Human PSF2 is a subunit of GINS, a complex that forms part of the helicase that unwinds DNA during replication. The site in question was a mixed patch of short strands and proline-rich loops, and the binder was a nanobody.

Target sequence: MDAAEVEFLAEKELVTIIPNFSLDKIYLIGGDLGPFNPGLPVEVPLWLAINLKQRQKCRLLPPEWMDVEKLEKMRDHERKEETFTPMPSPYYMELTKLLLNHASDNIPKADEIRTLVKDMWDTRIAKLRVSADSFVRQQEAHAKLDNLTLMEINTSGTFLTQALNHMYKLRTNLQPLESTQSQDF

Starting nanobody: EVQLVESGGGVVQPGRSLRLSCAASGFTLSDYYMSWVRQAPGKGLEWIGDIDKYGQTYYNPSLKSLVTISRDDSTNTLYLQMNSLRAEDTAIYYCAKLLRSRSGVGMLWGKGTLVTVSS

Backbone model:
Amino acid sequence: MDAAEVEFLAEKELVTIIPNFSLDKIYLIGGDLGPFNPGLPVEVPLWLAINLKQRQKCRLLPPEWMDVEKLEKMRDHERKEETFTPMPSPYYMELTKLLLNHASDNIPKADEIRTLVKDMWDTRIAKLRVSADSFVRQQEAHAKLDNLTLMEINTSGTFLTQALNHMYKLRTNLQPLESTQSQDF
Amino acid sequence: EVQLVESGGGVVQPGRSLRLSCAASGFTLSDYYMSWVRQAPGKGLEWIGDIDKYGQTYYNPSLKSLVTISRDDSTNTLYLQMNSLRAEDTAIYYCAKLLRSRSGVGMLWGKGTLVTVSS
Repeated sequence: MDAAEVEFLAEKELVTIIPNFSLDKIYLIGGDLGPFNPGLPVEVPLWLAINLKQRQKCRLLPPEWMDVEKLEKMRDHERKEETFTPMPSPYYMELTKLLLNHASDNIPKADEIRTLVKDMWDTRIAKLRVSADSFVRQQEAHAKLDNLTLMEINTSGTFLTQALNHMYKLRTNLQPLESTQSQDF
Repeated sequence: EVQLVESGGGVVQPGRSLRLSCAASGFTLSDYYMSWVRQAPGKGLEWIGDIDKYGQTYYNPSLKSLVTISRDDSTNTLYLQMNSLRAEDTAIYYCAKLLRSRSGVGMLWGKGTLVTVSS
């Protein structure tokens, strides 16, 4: 699954908005939207929230987990544990990017939140690289990938594929052409 | 018991200022998003603004020069300062606490306080 497909799935996540307009409930096959009342919070899919924000029809409220104190606790827990810890959303990075790109004026402490989420991401990617290296060296090590997100797996896929290709080269003595060597680019 | 009690409403002359209070009990006010909303006679609800847990305020653009939201954590009280009041500011003013749960999002409302702007 590529990055665009992961982002499409993330855009179905519900977020809270405060609309500035009135609209009666809309009954859709995929779920109801609204009702919308000025100043009253309502949950909508992220794609609709961004669209409404771009048209100045609402203010976004960040997810409850996008909070400096909560993210600090999550980051510190992730740094302390050798395994992957539970994330507040399977789309935490995509949600953070989209909300900060389109509604940063509605996100308190946006710069700190960006840094904290990046720290968590970097820590988890470093753990994944260590885990993949241990797998290659042990040849039969169980990879503990519980709690990894789709985007983290997608971003690290080239590294995992390269580790497996290294094992294949050692067994077959096969040398790929330098001008064409790139398994996952 | 969780309660919000608005006060400070009444009859006021145009051009004057008024400060409304919202006393919170049963929870720490600074842990939550808090809002001021008003409803003029015969009209829908109008969002005035809110304050987040960090003290950052957000305002309805049409009202931003006329209102100020603040809070006093020592008395667990939210305030709405309104300046240069006009007849169109006649409304019932509510404070509200954002509620988030697994079943969705909602608001805990006070009973409201009536402000009448009249010469």

The site included the target's hydrophobic I18, P41, L61 and P108, along with its charged E43, R59, E64 and D67. All structures and binding effects here were predicted by computer, and none was measured in a lab. Residues are numbered sequentially along each chain, with no antibody numbering scheme. Each variant was built from the best design so far, the current lead, and compared with it.

## Y54V and R100I

Once Y54V and R100I were made, the predicted interaction was badly undermined. In CDR2, Y54 had hydrogen-bonded to target D67 and rested against P108 and K109. In CDR3, R100 had hydrogen-bonded to the backbone of target P62 and leaned on E64. Neither new side chain can form such bonds, which may explain why no reliable binding position emerged, though the two effects could not be separated.

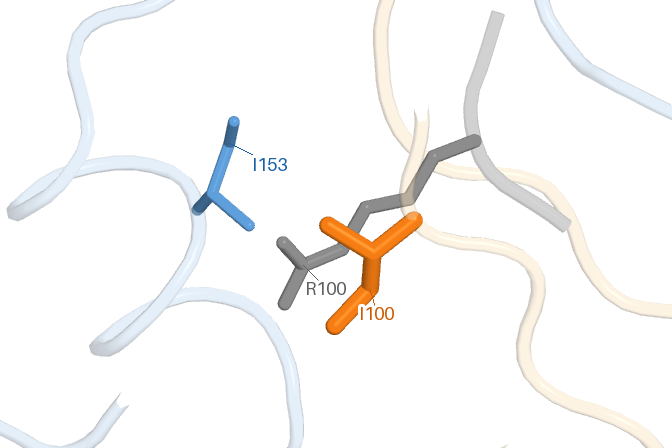
R100I near target I153, with the old binder overlaid on the new pose, the old side chain in gray, the new one in orange and the target in blue. Dashes in these pictures mark polar contacts in a single prediction; the discussion ignores those that don't recur across predictions.

## T28S and M34L

The short version for T28S with M34L: better predicted binding. Neither CDR1 position held a steady contact with PSF2 before or after, so the contacts did not explain the gain. Both substitutions were carried forward.

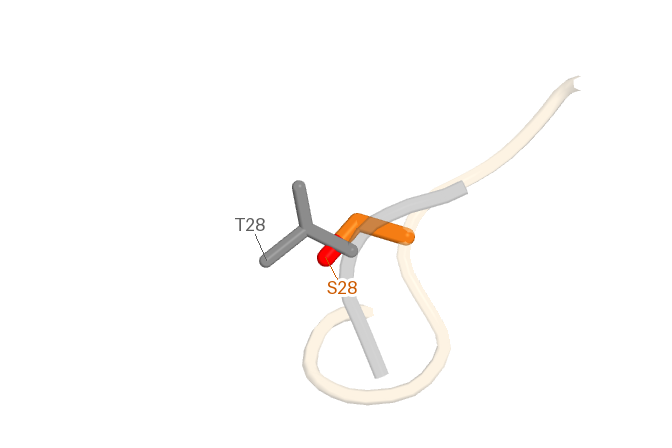
T28S, with no target residue close enough to draw.

## G106S

The computed verdict on G106S was a severely impaired binder. This CDR3 glycine had no lasting contact with the target, yet the serine version could not be docked with confidence. An altered loop shape was one possible cause, and the current lead stayed.

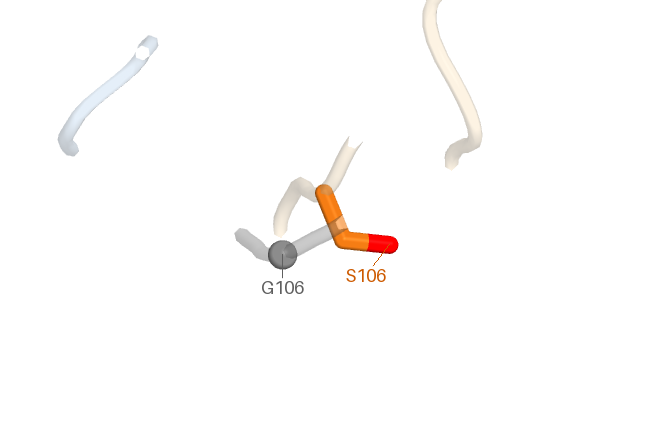
G106S, with no target residue within drawing range.

## Y54L and G104R

Y54L with G104R was expected to weaken the complex greatly. Leucine lacked the hydroxyl and ring of Y54, which had bonded to target D67 and lain against P108. Arginine added bulk in CDR3, where glycine had only grazed target E43. Either change could have accounted for the uncertain placement that followed, and both were dropped.

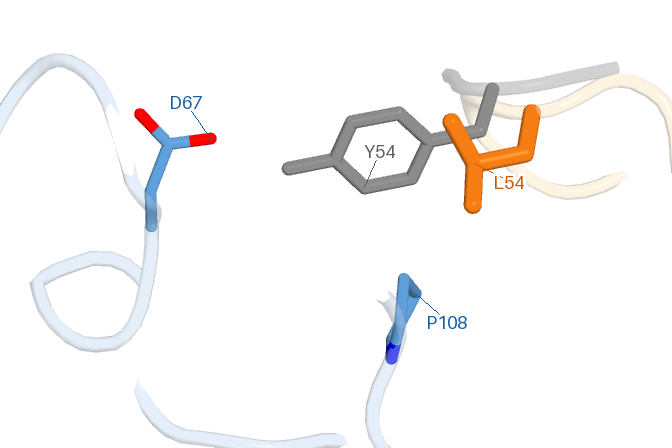
Y54L beside target D67 and P108.

## S30K and G106S

For the variant with S30K and G106S, modelled binding deteriorated. Neither position, in CDR1 and CDR3 respectively, engaged PSF2 steadily before or after. Elsewhere, the binder's Y58 gained a hydrogen bond to the backbone of target D105, while its R100 stopped packing against target E64. The cost appeared to be indirect, and the pair was left behind.

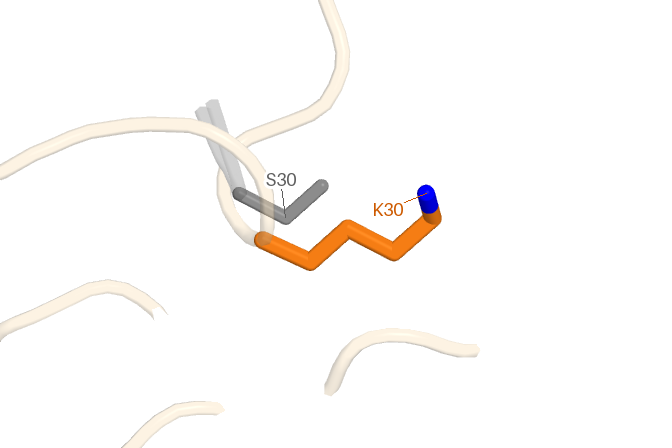
S30K, with no target residue near enough to show.

## L98W and G104N

With L98W and G104N in place, the predicted interaction was much weaker. In CDR3, L98 had sat against target P41 and G104 had brushed target E43, but the variant had no dependable fit. Tryptophan may have been too large, or the loop may have needed glycine's flexibility. Neither was kept.

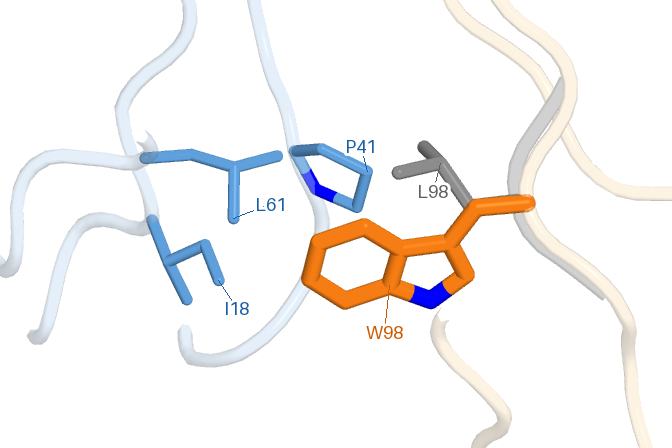
L98W with target I18, P41 and L61.

## V105H

In short, V105H meant worse predicted binding. This CDR3 valine had packed against target P41, V42 and E43. Histidine kept P41 and E43, lost V42, and both touched and hydrogen-bonded to target T16. The binder's framework added contacts too, L45 with target L40 and W47 with target I18 and R59.

More contacts did not make a better design. Perhaps a compact, nonpolar side chain suited this surface better than a polar ring that must shed water to bind. Valine stayed.

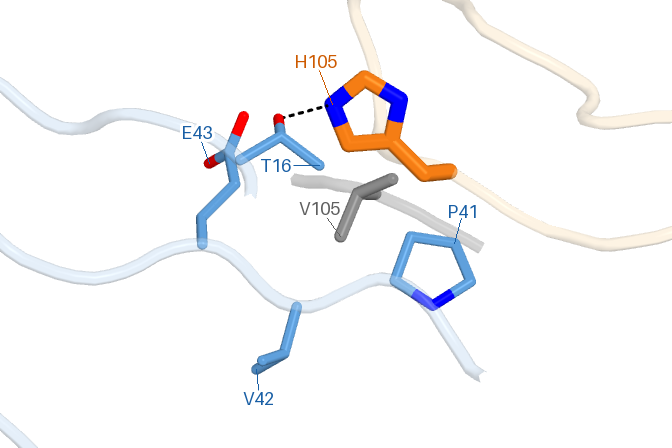
V105H among target T16, P41, V42 and E43.

## Y58F and G104K

The verdict on Y58F with G104K was a far poorer predicted binder. Y58 in CDR2 had lain against target R59, and G104 had skimmed target E43. Although lysine could in principle pair with that glutamate, no convincing arrangement was found. Every substitution at G104 had accompanied a large drop, but always alongside another change, so the glycine's importance remained a suspicion. The current lead held.

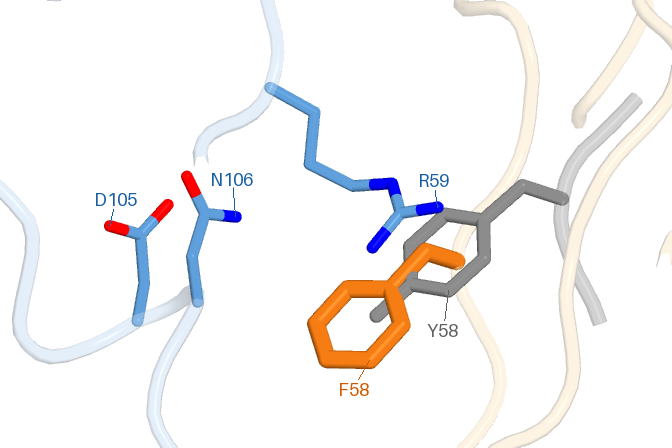
Y58F near target R59, D105 and N106.

## D52N

D52N was expected to strengthen the complex greatly. The CDR2 aspartate had made no steady target contact, and asparagine only just reached target P108, which seemed too little to explain the gain.

Charge offered a more plausible reason. Asparagine keeps roughly the same shape without the negative charge, which may have eased repulsion from acidic target residues such as D67, or lowered the cost of burying this position. D52N joined the current lead.

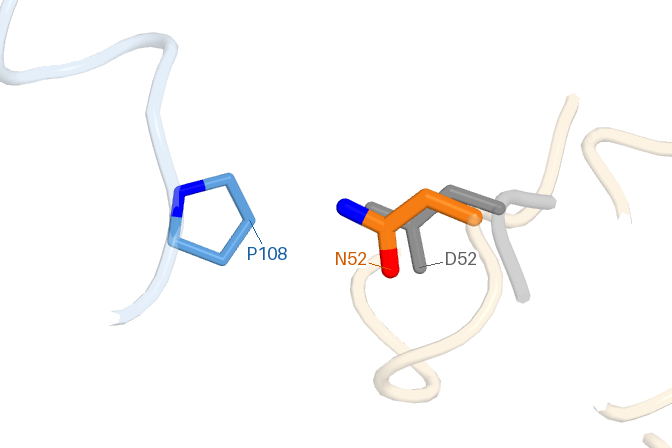
D52N next to target P108.

## G106S on the N52 background

For G106S on this lead, predicted binding persisted about unchanged. Position 106 again had no steady target contact as either residue, while its neighbor V105 picked up target T16. Serine was not adopted, but its earlier penalty apparently depended on the rest of the binder, which argued against a strict need for glycine.

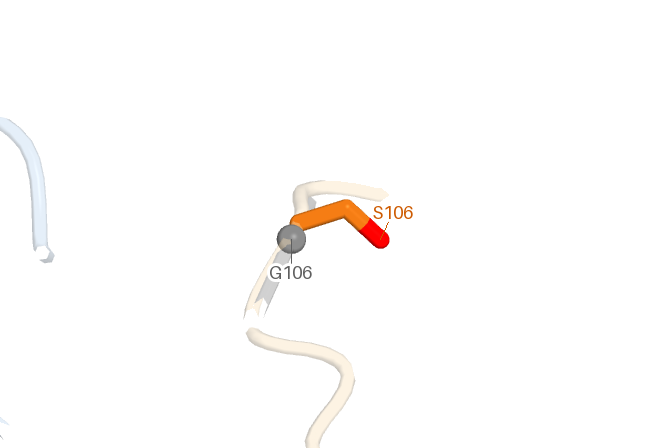
G106S, with no target residue close enough to appear.

## L29F

Once L29F was made, the modelled interaction was strengthened. Neither side chain at this CDR1 position touched PSF2 consistently, though the binder's V105 gained packing against target T16. That contact had also appeared with G106S without benefit, so it was unlikely to be the whole story. Phenylalanine may have supported CDR1 from within, and it was carried forward.

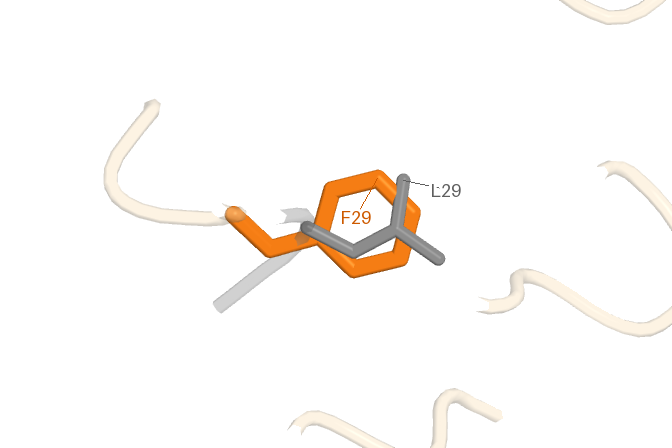
L29F, with no target residue in drawing distance.

## N52F

The short version for N52F: much worse predicted binding. Where asparagine had grazed target P108, phenylalanine pressed against target I18 and L61. The binder's Y32 gained packing and a backbone hydrogen bond with target E64, but its Y33, R100 and V105 lost their packing against target L61, E64 and T16, respectively. The rigid ring seemed to win space at the expense of established contacts, and it was discarded.

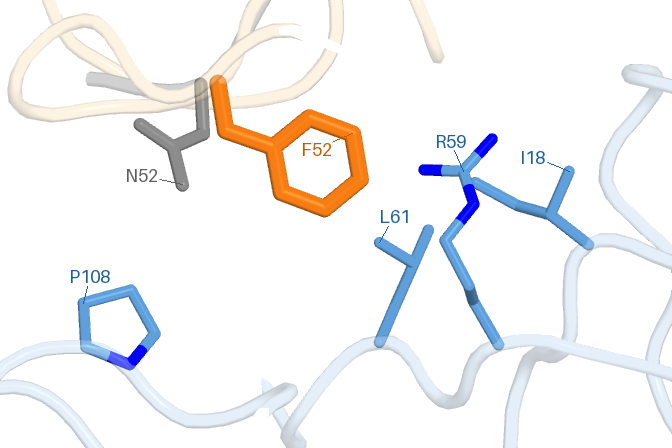
N52F with target I18, R59, L61 and P108.

## Y33T

Y33T came out of the prediction as a greatly impaired binder. This CDR1 tyrosine had spanned target I18, P41 and L61 and hydrogen-bonded to the backbone of target G39. Threonine was probably too short for either job, and the variant could not be placed reliably. Tyrosine remained.

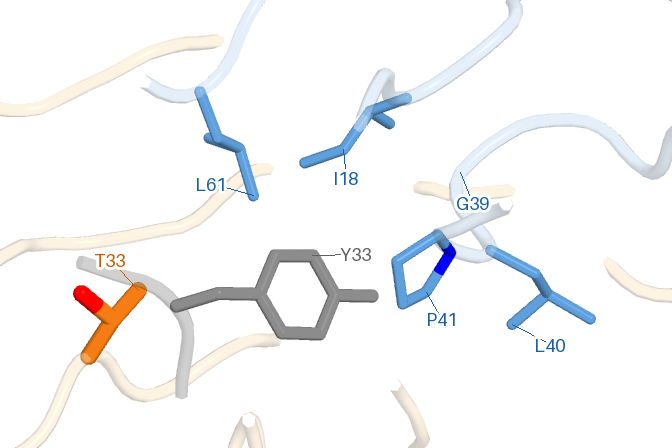
Y33T facing target I18, G39, L40, P41 and L61.

## S28A

S28A was expected to leave the complex about as strong as before. Neither residue engaged the target steadily, consistent with a tolerant spot in CDR1. New packing of the binder's L98 against target T16, and of its R100 against target P63, brought no clear benefit. Serine was retained.

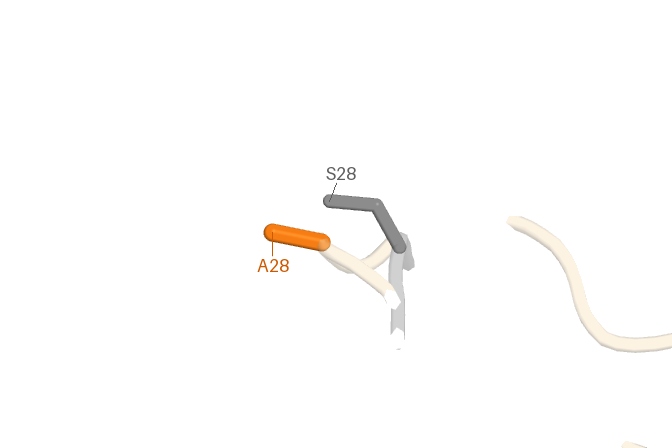
S28A, with no target residue near enough to draw.

## R100H

For the R100H variant, computed binding deteriorated sharply. Arginine had reached the backbone of target P62 with a hydrogen bond while lying along E64. Histidine is shorter and mostly uncharged, so it probably offered neither that reach nor the same attraction to an acidic loop. No trustworthy binding position remained, and arginine stayed.

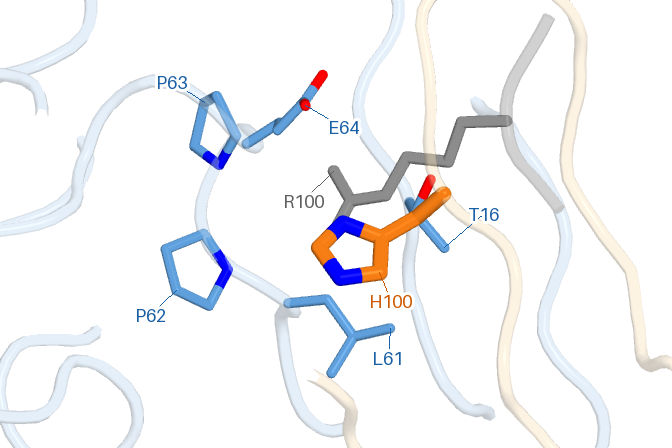
R100H with target T16, L61, P62, P63 and E64.

## N52L

With N52L, the predicted interaction was preserved at about the current lead's level. Leucine traded a glancing touch on target P108 for packing against L61. The binder's Y32 also met target L61, while its V105 lost target T16. Asparagine was kept, but the tie suggested that removing aspartate's charge mattered more than adding an amide.

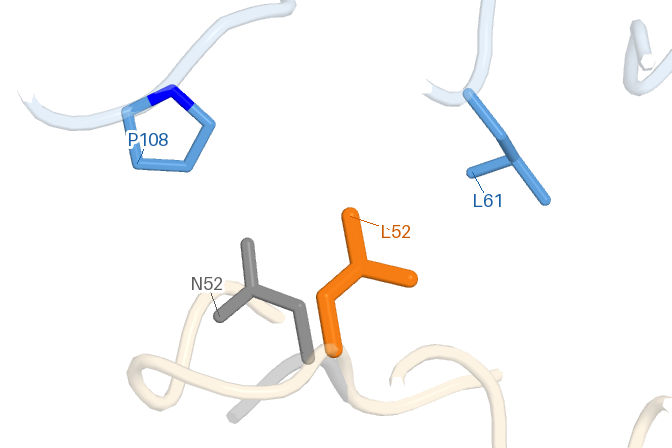
N52L beside target L61 and P108.

## The final design

The best design was the lead established by L29F, carrying T28S, L29F, M34L and D52N. It was predicted to bind far better than the start, with moderate confidence in its modelled interface.

Final sequence: EVQLVESGGGVVQPGRSLRLSCAASGFSFSDYYLSWVRQAPGKGLEWIGDINKYGQTYYNPSLKSLVTISRDDSTNTLYLQMNSLRAEDTAIYYCAKLLRSRSGVGMLWGKGTLVTVSS

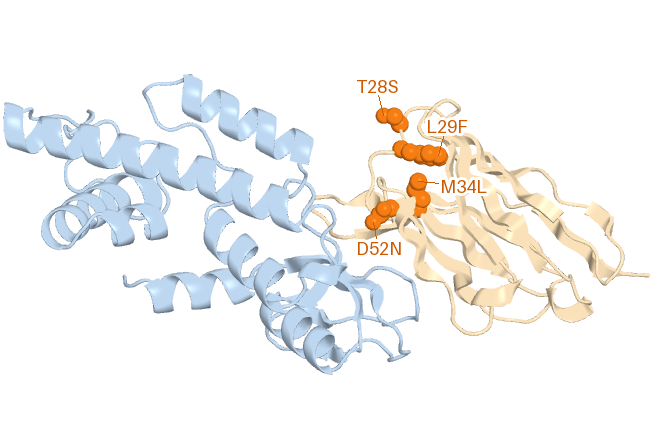
The final complex, with PSF2 in pale blue, the nanobody in pale orange and side chains that differ from the start as orange spheres.

## What PSF2 wanted from a binder

The predictions favored a hydrophobic center with polar anchors around it. The binder's aromatic Y33 covered target I18, P41 and L61, while its nonpolar L98, V105 and M107 gathered around target P41. Its D50 and K53 formed salt bridges with target R59 and D67, respectively, and the long R100 reached the target backbone at P62. Binder aromatics filled out the surface: Y32 and Y54 at target P108, W47 at P38 and G39, and Y58 at R59.

Single substitutions gave the clearest support for tyrosine at binder position 33, arginine at 100, a compact side chain at 105, and an uncharged, medium-sized one at 52. The predictions argued against shortening Y33 or R100, or placing aspartate or phenylalanine at 52. Changes to Y54, Y58, L98 and G104 looked risky but were tested only in pairs. The favored route was to preserve the main contacts and adjust nearby residues that touched PSF2 lightly or had no steady contact at all.